Interviewer: The target is a spike base protein of the RCAP_Rcc01079 family, from an unclassified Mesorhizobium.

Target sequence: MPERPVSTPPVLAGGPLSIADIAKSAGYSAPASSQKLVVPNDTADLPSGVCKALEVIAAGDISSIAENDTVAVNRSAVAAGTIIQVRIRRVNATGTTATVVALY

Starting minibinder: SSSSKSYISYDELAKALVRAIQLAREEGMSKKIIESIPQIALQVLIKFSSKEEVSKKEIIRELEKAFEEAGLKEDGEEFLELFEELLND

A model of the two together, with the target as the first chain:
Amino acid sequence: MPERPVSTPPVLAGGPLSIADIAKSAGYSAPASSQKLVVPNDTADLPSGVCKALEVIAAGDISSIAENDTVAVNRSAVAAGTIIQVRIRRVNATGTTATVVALY
Amino acid sequence: SSSSKSYISYDELAKALVRAIQLAREEGMSKKIIESIPQIALQVLIKFSSKEEVSKKEIIRELEKAFEEAGLKEDGEEFLELFEELLND
Repeated sequence: MPERPVSTPPVLAGGPLSIADIAKSAGYSAPASSQKLVVPNDTADLPSGVCKALEVIAAGDISSIAENDTVAVNRSAVAAGTIIQVRIRRVNATGTTATVVALY
Repeated sequence: SSSSKSYISYDELAKALVRAIQLAREEGMSKKIIESIPQIALQVLIKFSSKEEVSKKEIIRELEKAFEEAGLKEDGEEFLELFEELLND
């Protein structure tokens, strides 16, 4: 039998990955299991919570606030069929003329 | 300006539905309807997604059918009246 000393496993720079880090990454990359029409709203976040992505089903502008942001990002003339693969917390009524579906 | 055209584009349909839902919330339609309308609207939008233009008459028929299938035929009448005004305005 080979004789190798048992050594301490190497530790990744910055420490070990947490279970929460792994679960978040896996959840973000999983296929969406539901789709909900977005009704843009300047004062309320998406009623079903932070989505995985937005799908554009009628072209136009989009003003949205991502999960970890406080300031909207505005996109102009987004074509139907576009997937915005960003976790979105809110889609503003002001600045949104596209029709979008939130994917969960 | 006012329009009595019998057809609208898919994009006009999508905008009108979202606008009607926003107005329904602002007018304080029942919580039961407000919570159901977005999925019903999406169901209808998917049915017409391959068409560039859609008959207003067919749109209303499909919305009525979708409300009836959801058990909301009577509850949906107020929303349909609002939506028809938007289509013809």

All structures and binding outcomes here are computed predictions, not measurements.

The first step mutates the binder with D11S+A14I. What happens?

Designer: In helix 1, D11 grazes target A58 and A59, while A14 rests against target T99. Predicted affinity decreases sharply, and the variant has no reliable placement. Isoleucine may be too bulky beside T99, though either mutation could be responsible. The starting design remains the parent sequence.

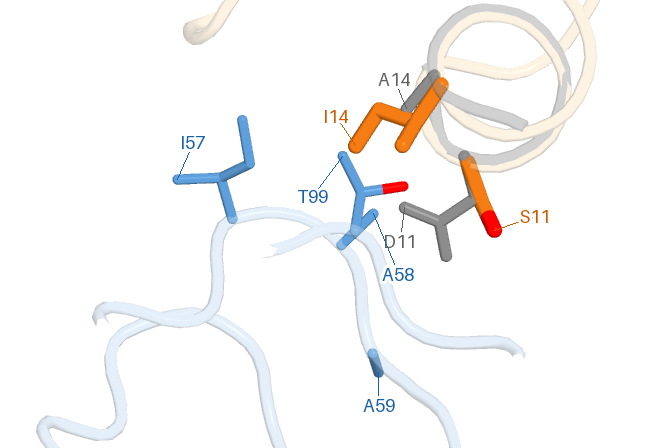
D11S+A14I is overlaid on the parent's pose near target I57, A58, A59 and T99, with old side chains gray, new ones orange and target residues blue. Each close-up shows one of several predicted models, with close polar atoms joined by dashes; the text counts only contacts that most of the models share.

Interviewer: What about Y10M+Q22L?

Designer: Also in helix 1, Y10 brushes target I57, and Q22 lies against target V39 while hydrogen bonding to the backbone of target P40. The pair underperforms badly in silico, with no dependable binding mode, and is dropped. Leucine cannot form that hydrogen bond, but losing the aromatic ring could also matter.

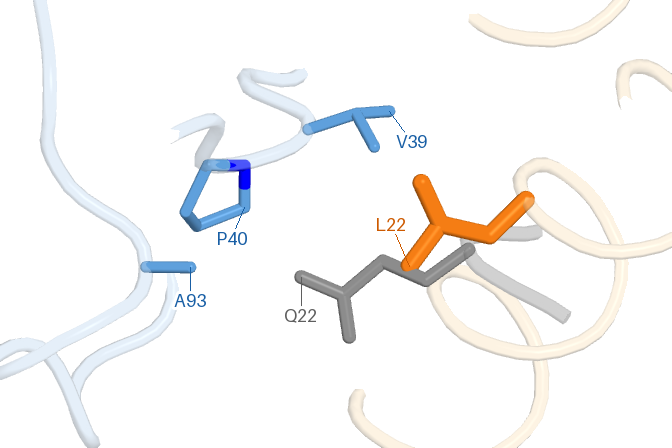
Q22L is shown with target V39, P40 and A93.

Interviewer: And A14V alone?

Designer: This enlarges the alanine that meets target T99. Computed binding goes down steeply, and the binder finds no convincing position. A side chain that branches so near the backbone probably cannot fit where the helix approaches the target's strand. Alanine stays.

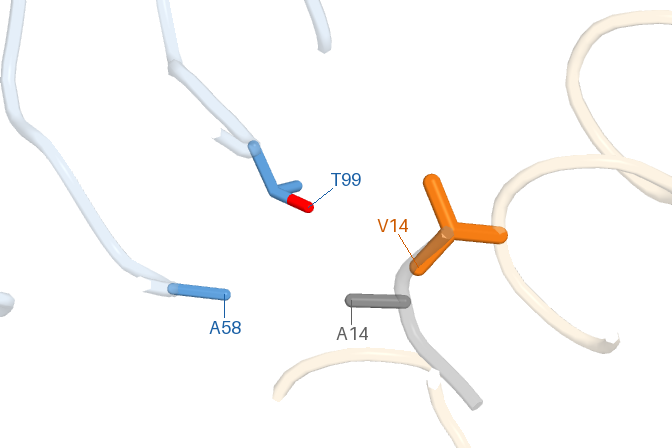
A14V appears beside target A58 and T99.

Interviewer: How does L13M+Q22M fare?

Designer: L13, in helix 1, has no lasting target contact, while Q22 meets target V39 and bonds to P40. The variant outperforms the parent sequence in silico and replaces it. M13 still makes no steady contact, M22 lightly touches target V39, P40 and A93, and binder L45 settles against target L37. So glutamine's hydrogen bond appears dispensable. Flexible methionines may let the helices seat better, but neither can take the credit alone.

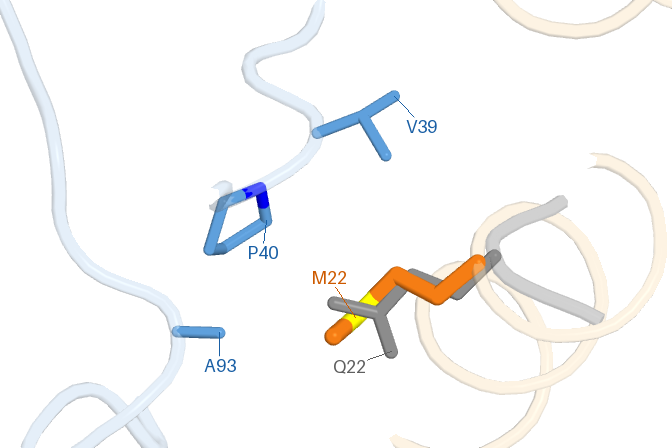
Q22M is drawn with target V39, P40 and A93.

Interviewer: From there, what does M22F+R25V do?

Designer: M22 has those light contacts, and R25, a turn further along helix 1, skims target V39. The pair is predicted to destabilize the complex severely, leaving no trustworthy arrangement, so both are discarded. A rigid ring may fit poorly at 22, or valine may lack the reach and helix preference of arginine.

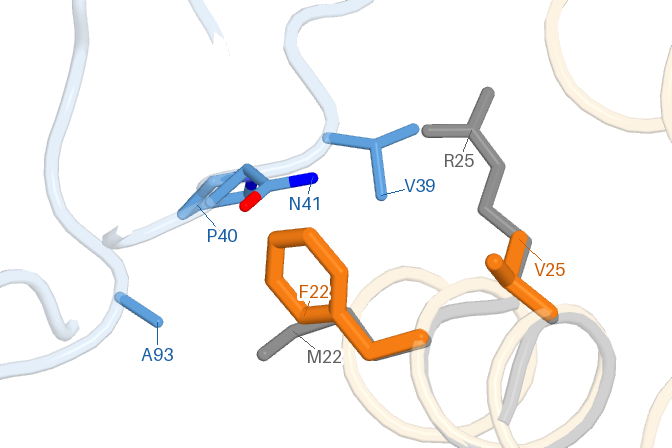
M22F+R25V is laid onto the parent's pose near target V39, P40, N41 and A93.

Interviewer: What comes of K15R+L45H?

Designer: K15 in helix 1 grazes target T97 and T99, and L45 in helix 2 nestles against target L37 and I57. Predicted affinity decreases greatly, with no clear docking, and the parent sequence stands. Polar histidine plausibly suits that hydrophobic patch poorly, although arginine's larger head group may contribute.

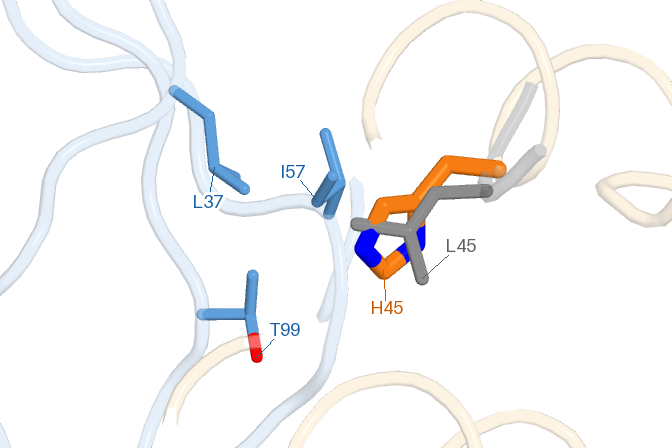
L45H is shown among target L37, I57 and T99.

Interviewer: And K15I by itself?

Designer: It replaces the lysine at the edge of target T97 and T99. This step underperforms heavily in silico and yields no reliable complex, so K15 is retained. Such faint contacts hardly explain the size of the loss. Perhaps those polar threonines favor a slender, flexible neighbor.

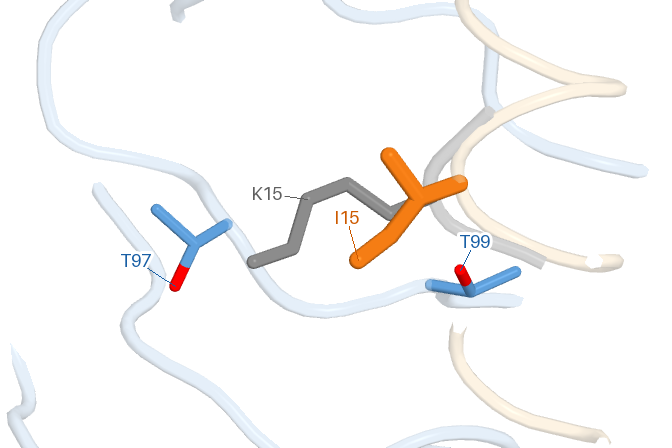
K15I appears with target T97 and T99.

Interviewer: What happens with Y10V+A14Q?

Designer: Y10 lightly meets target I57 and A58, and A14 still sits against target T99. Computed binding goes far down, no credible placement emerges, and the pair is set aside. Crowding at 14 would fit the isoleucine and valine results, though this step cannot separate it from the loss of tyrosine.

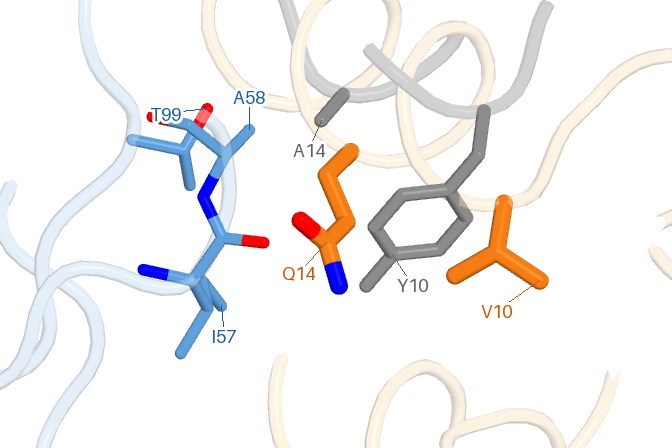
Y10V+A14Q is drawn beside target I57, A58 and T99.

Interviewer: What does P38A do?

Designer: P38, in helix 2, brushes target L37 and V39. Predicted affinity increases greatly, and P38A joins the parent sequence. Alanine touches the same residues just as lightly, and the gains appear on helix 1. Binder M22 now presses against target P40, while binder R25 hydrogen bonds to the P40 backbone and lies along target N41. Proline restricts the backbone and lacks an amide hydrogen, so removing it may relax helix 2 and let its neighbor fit more closely.

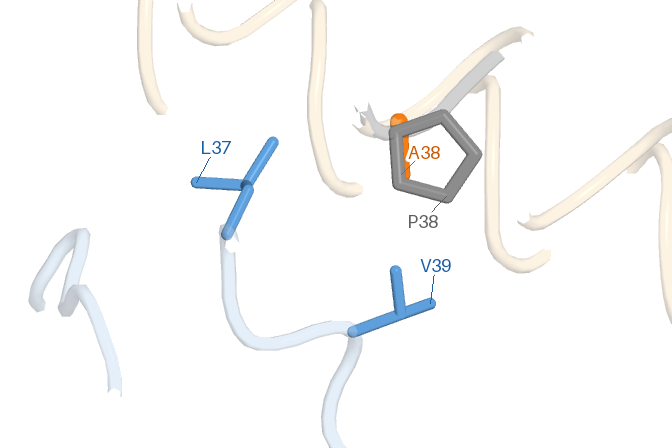
P38A is shown next to target L37 and V39.

Interviewer: How about K15T+E35M?

Designer: K15 skims target T97 and T99, and E35 in helix 2 just reaches target P47. The variant underperforms by a wide margin in silico, lacks a dependable position and is not kept. Threonine branches near the backbone like isoleucine, so it may repeat the problem at 15, but the effect of E35M is unresolved.

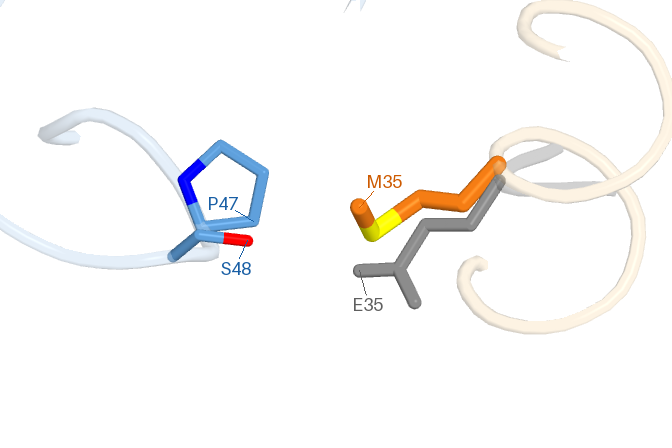
E35M is overlaid on the parent's pose beside target P47 and S48.

Interviewer: And A41S?

Designer: A41 in helix 2 has a glancing contact with target L37. Computed binding is essentially unchanged. Serine makes the same light contact, and its hydroxyl presumably gains nothing from a leucine side chain. The parent sequence keeps alanine.

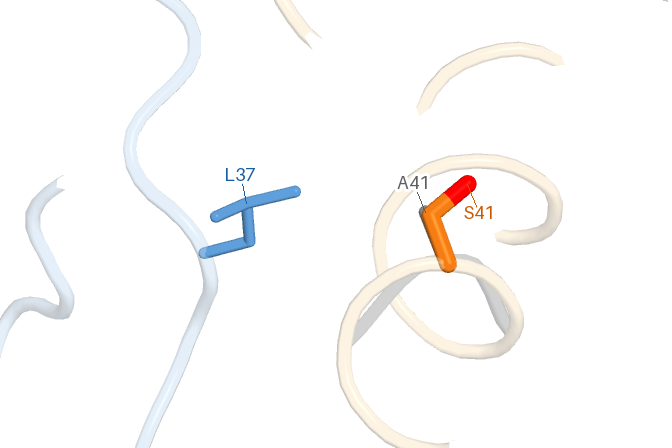
A41S appears beside target L37.

Interviewer: What follows from Q39D+I46R?

Designer: Both are in helix 2, and neither original residue engages the target steadily. The pair is predicted to stabilize the complex and is carried forward. D39 forms a salt bridge with target K36, while R46 forms one with target E55 and hydrogen bonds to target Q35. Binder L42 also gains contact with target L37. Matching charges around the hydrophobic patch probably explains the gain, though each mutation's share is unknown.

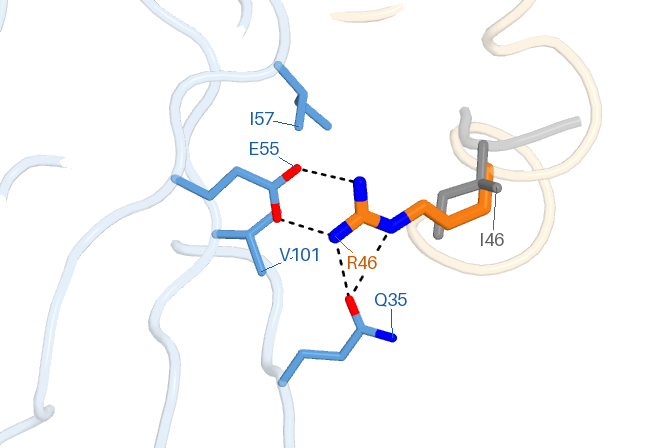
I46R is drawn with target Q35, E55, I57 and V101.

Interviewer: What is the effect of D11E?

Designer: In the current parent sequence, D11 rests on target A58. Predicted affinity holds about level. Glutamate preserves the charge and that contact, while binder K15 now leans on A58 and hydrogen bonds to the backbone of target A59. Those additions bring no clear benefit, for reasons the contacts do not reveal, and D11 stays.

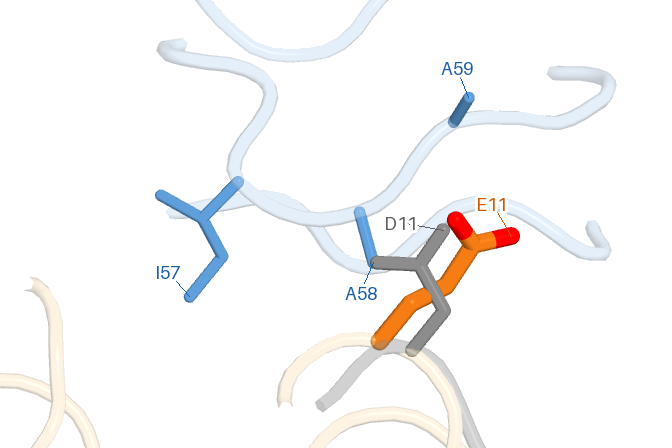
D11E is shown near target I57, A58 and A59.

Interviewer: And K47H+L80K?

Designer: K47 in helix 2 and L80 in helix 4 have no persistent contact with the target. The variant performs about the same in silico and is not adopted. Neither new residue engages the target either, which probably explains why so little changes.

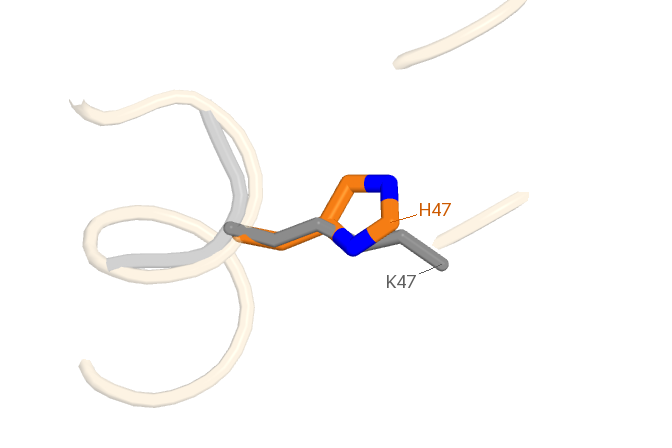
K47H is shown with no target residue close enough to draw.

Interviewer: How does R25Q+L45V compare?

Designer: R25 bonds to the backbone of target P40 and lies along N41, while L45 covers target L37 and I57. Computed binding goes down, so the parent sequence stands. Q25 only grazes target V39 and N41, V45 has no steady contact, and binder M22 loses its close fit to P40, although binder D39 gains packing against target K36. Both replacements are shorter, so lost reach is a likely cause at either site.

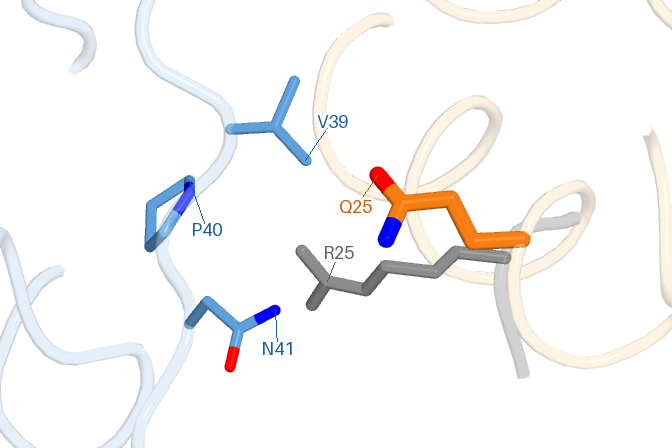
R25Q appears with target V39, P40 and N41.

Interviewer: What about A41V+L45I?

Designer: A41 brushes target L37, and L45 sits against both L37 and I57. Predicted affinity barely moves, and the pair is not kept. V41 fits against L37, while I45 holds on to I57. Binder Y10 gains a hydrogen bond to the I57 backbone, but binder D11 loses its packing with target A58. The new side chains may simply divide the patch that leucine covers alone.

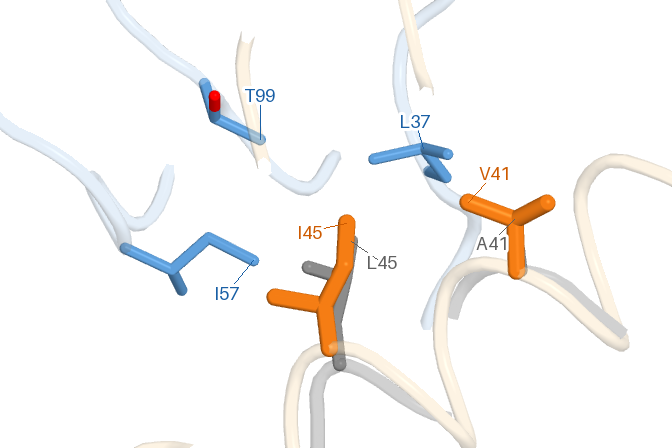
A41V+L45I is drawn with target L37, I57 and T99.

Interviewer: Which design comes out best overall?

Designer: The one carrying L13M+Q22M+P38A+Q39D+I46R. It far outperforms the start in silico, and its interface is predicted with confidence.

Final sequence: SSSSKSYISYDEMAKALVRAIMLAREEGMSKKIIESIADIALQVLRKFSSKEEVSKKEIIRELEKAFEEAGLKEDGEEFLELFEELLND

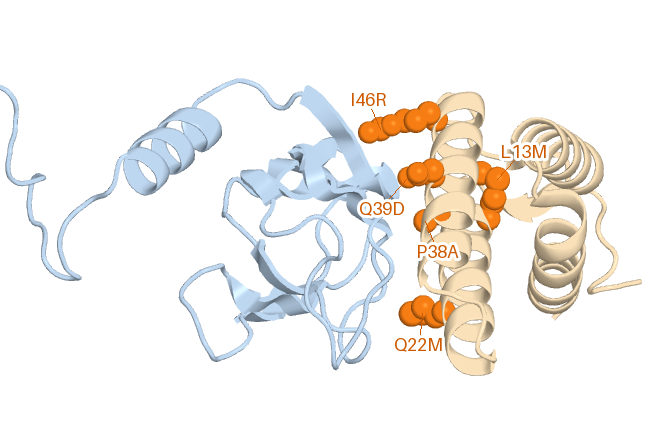
The final complex has the target in pale blue and the binder in pale orange, with side chains that differ from the start as orange spheres.

Interviewer: So what does this target want from a binder?

Designer: The predictions favor a hydrophobic center with matching charges at its edges. On binder helix 2, L42 meets target Q35, K36, L37 and V101, and position 45 suits a nonpolar side chain of about leucine's size, facing target L37 and I57. Beside them, an acidic residue at 39 and arginine at 46 are favored together, pairing with target K36 and E55. Alanine is strongly preferred to proline at 38.

On helix 1, nonpolar V18, I21 and M22 cover target L37, V39 and P40, while a long hydrogen bond donor, R25, reaches the P40 backbone. Position 14 favors tiny alanine against target T99, position 15 favors lysine, and 11 accepts either acidic residue. The case for binder V18, I21 and L42 rests on modelled contacts alone.

The predictions argue most directly against extra bulk at 14 and isoleucine at 15. Paired mutations add more tentative warnings against shortening 25 or putting a smaller or polar side chain at 45.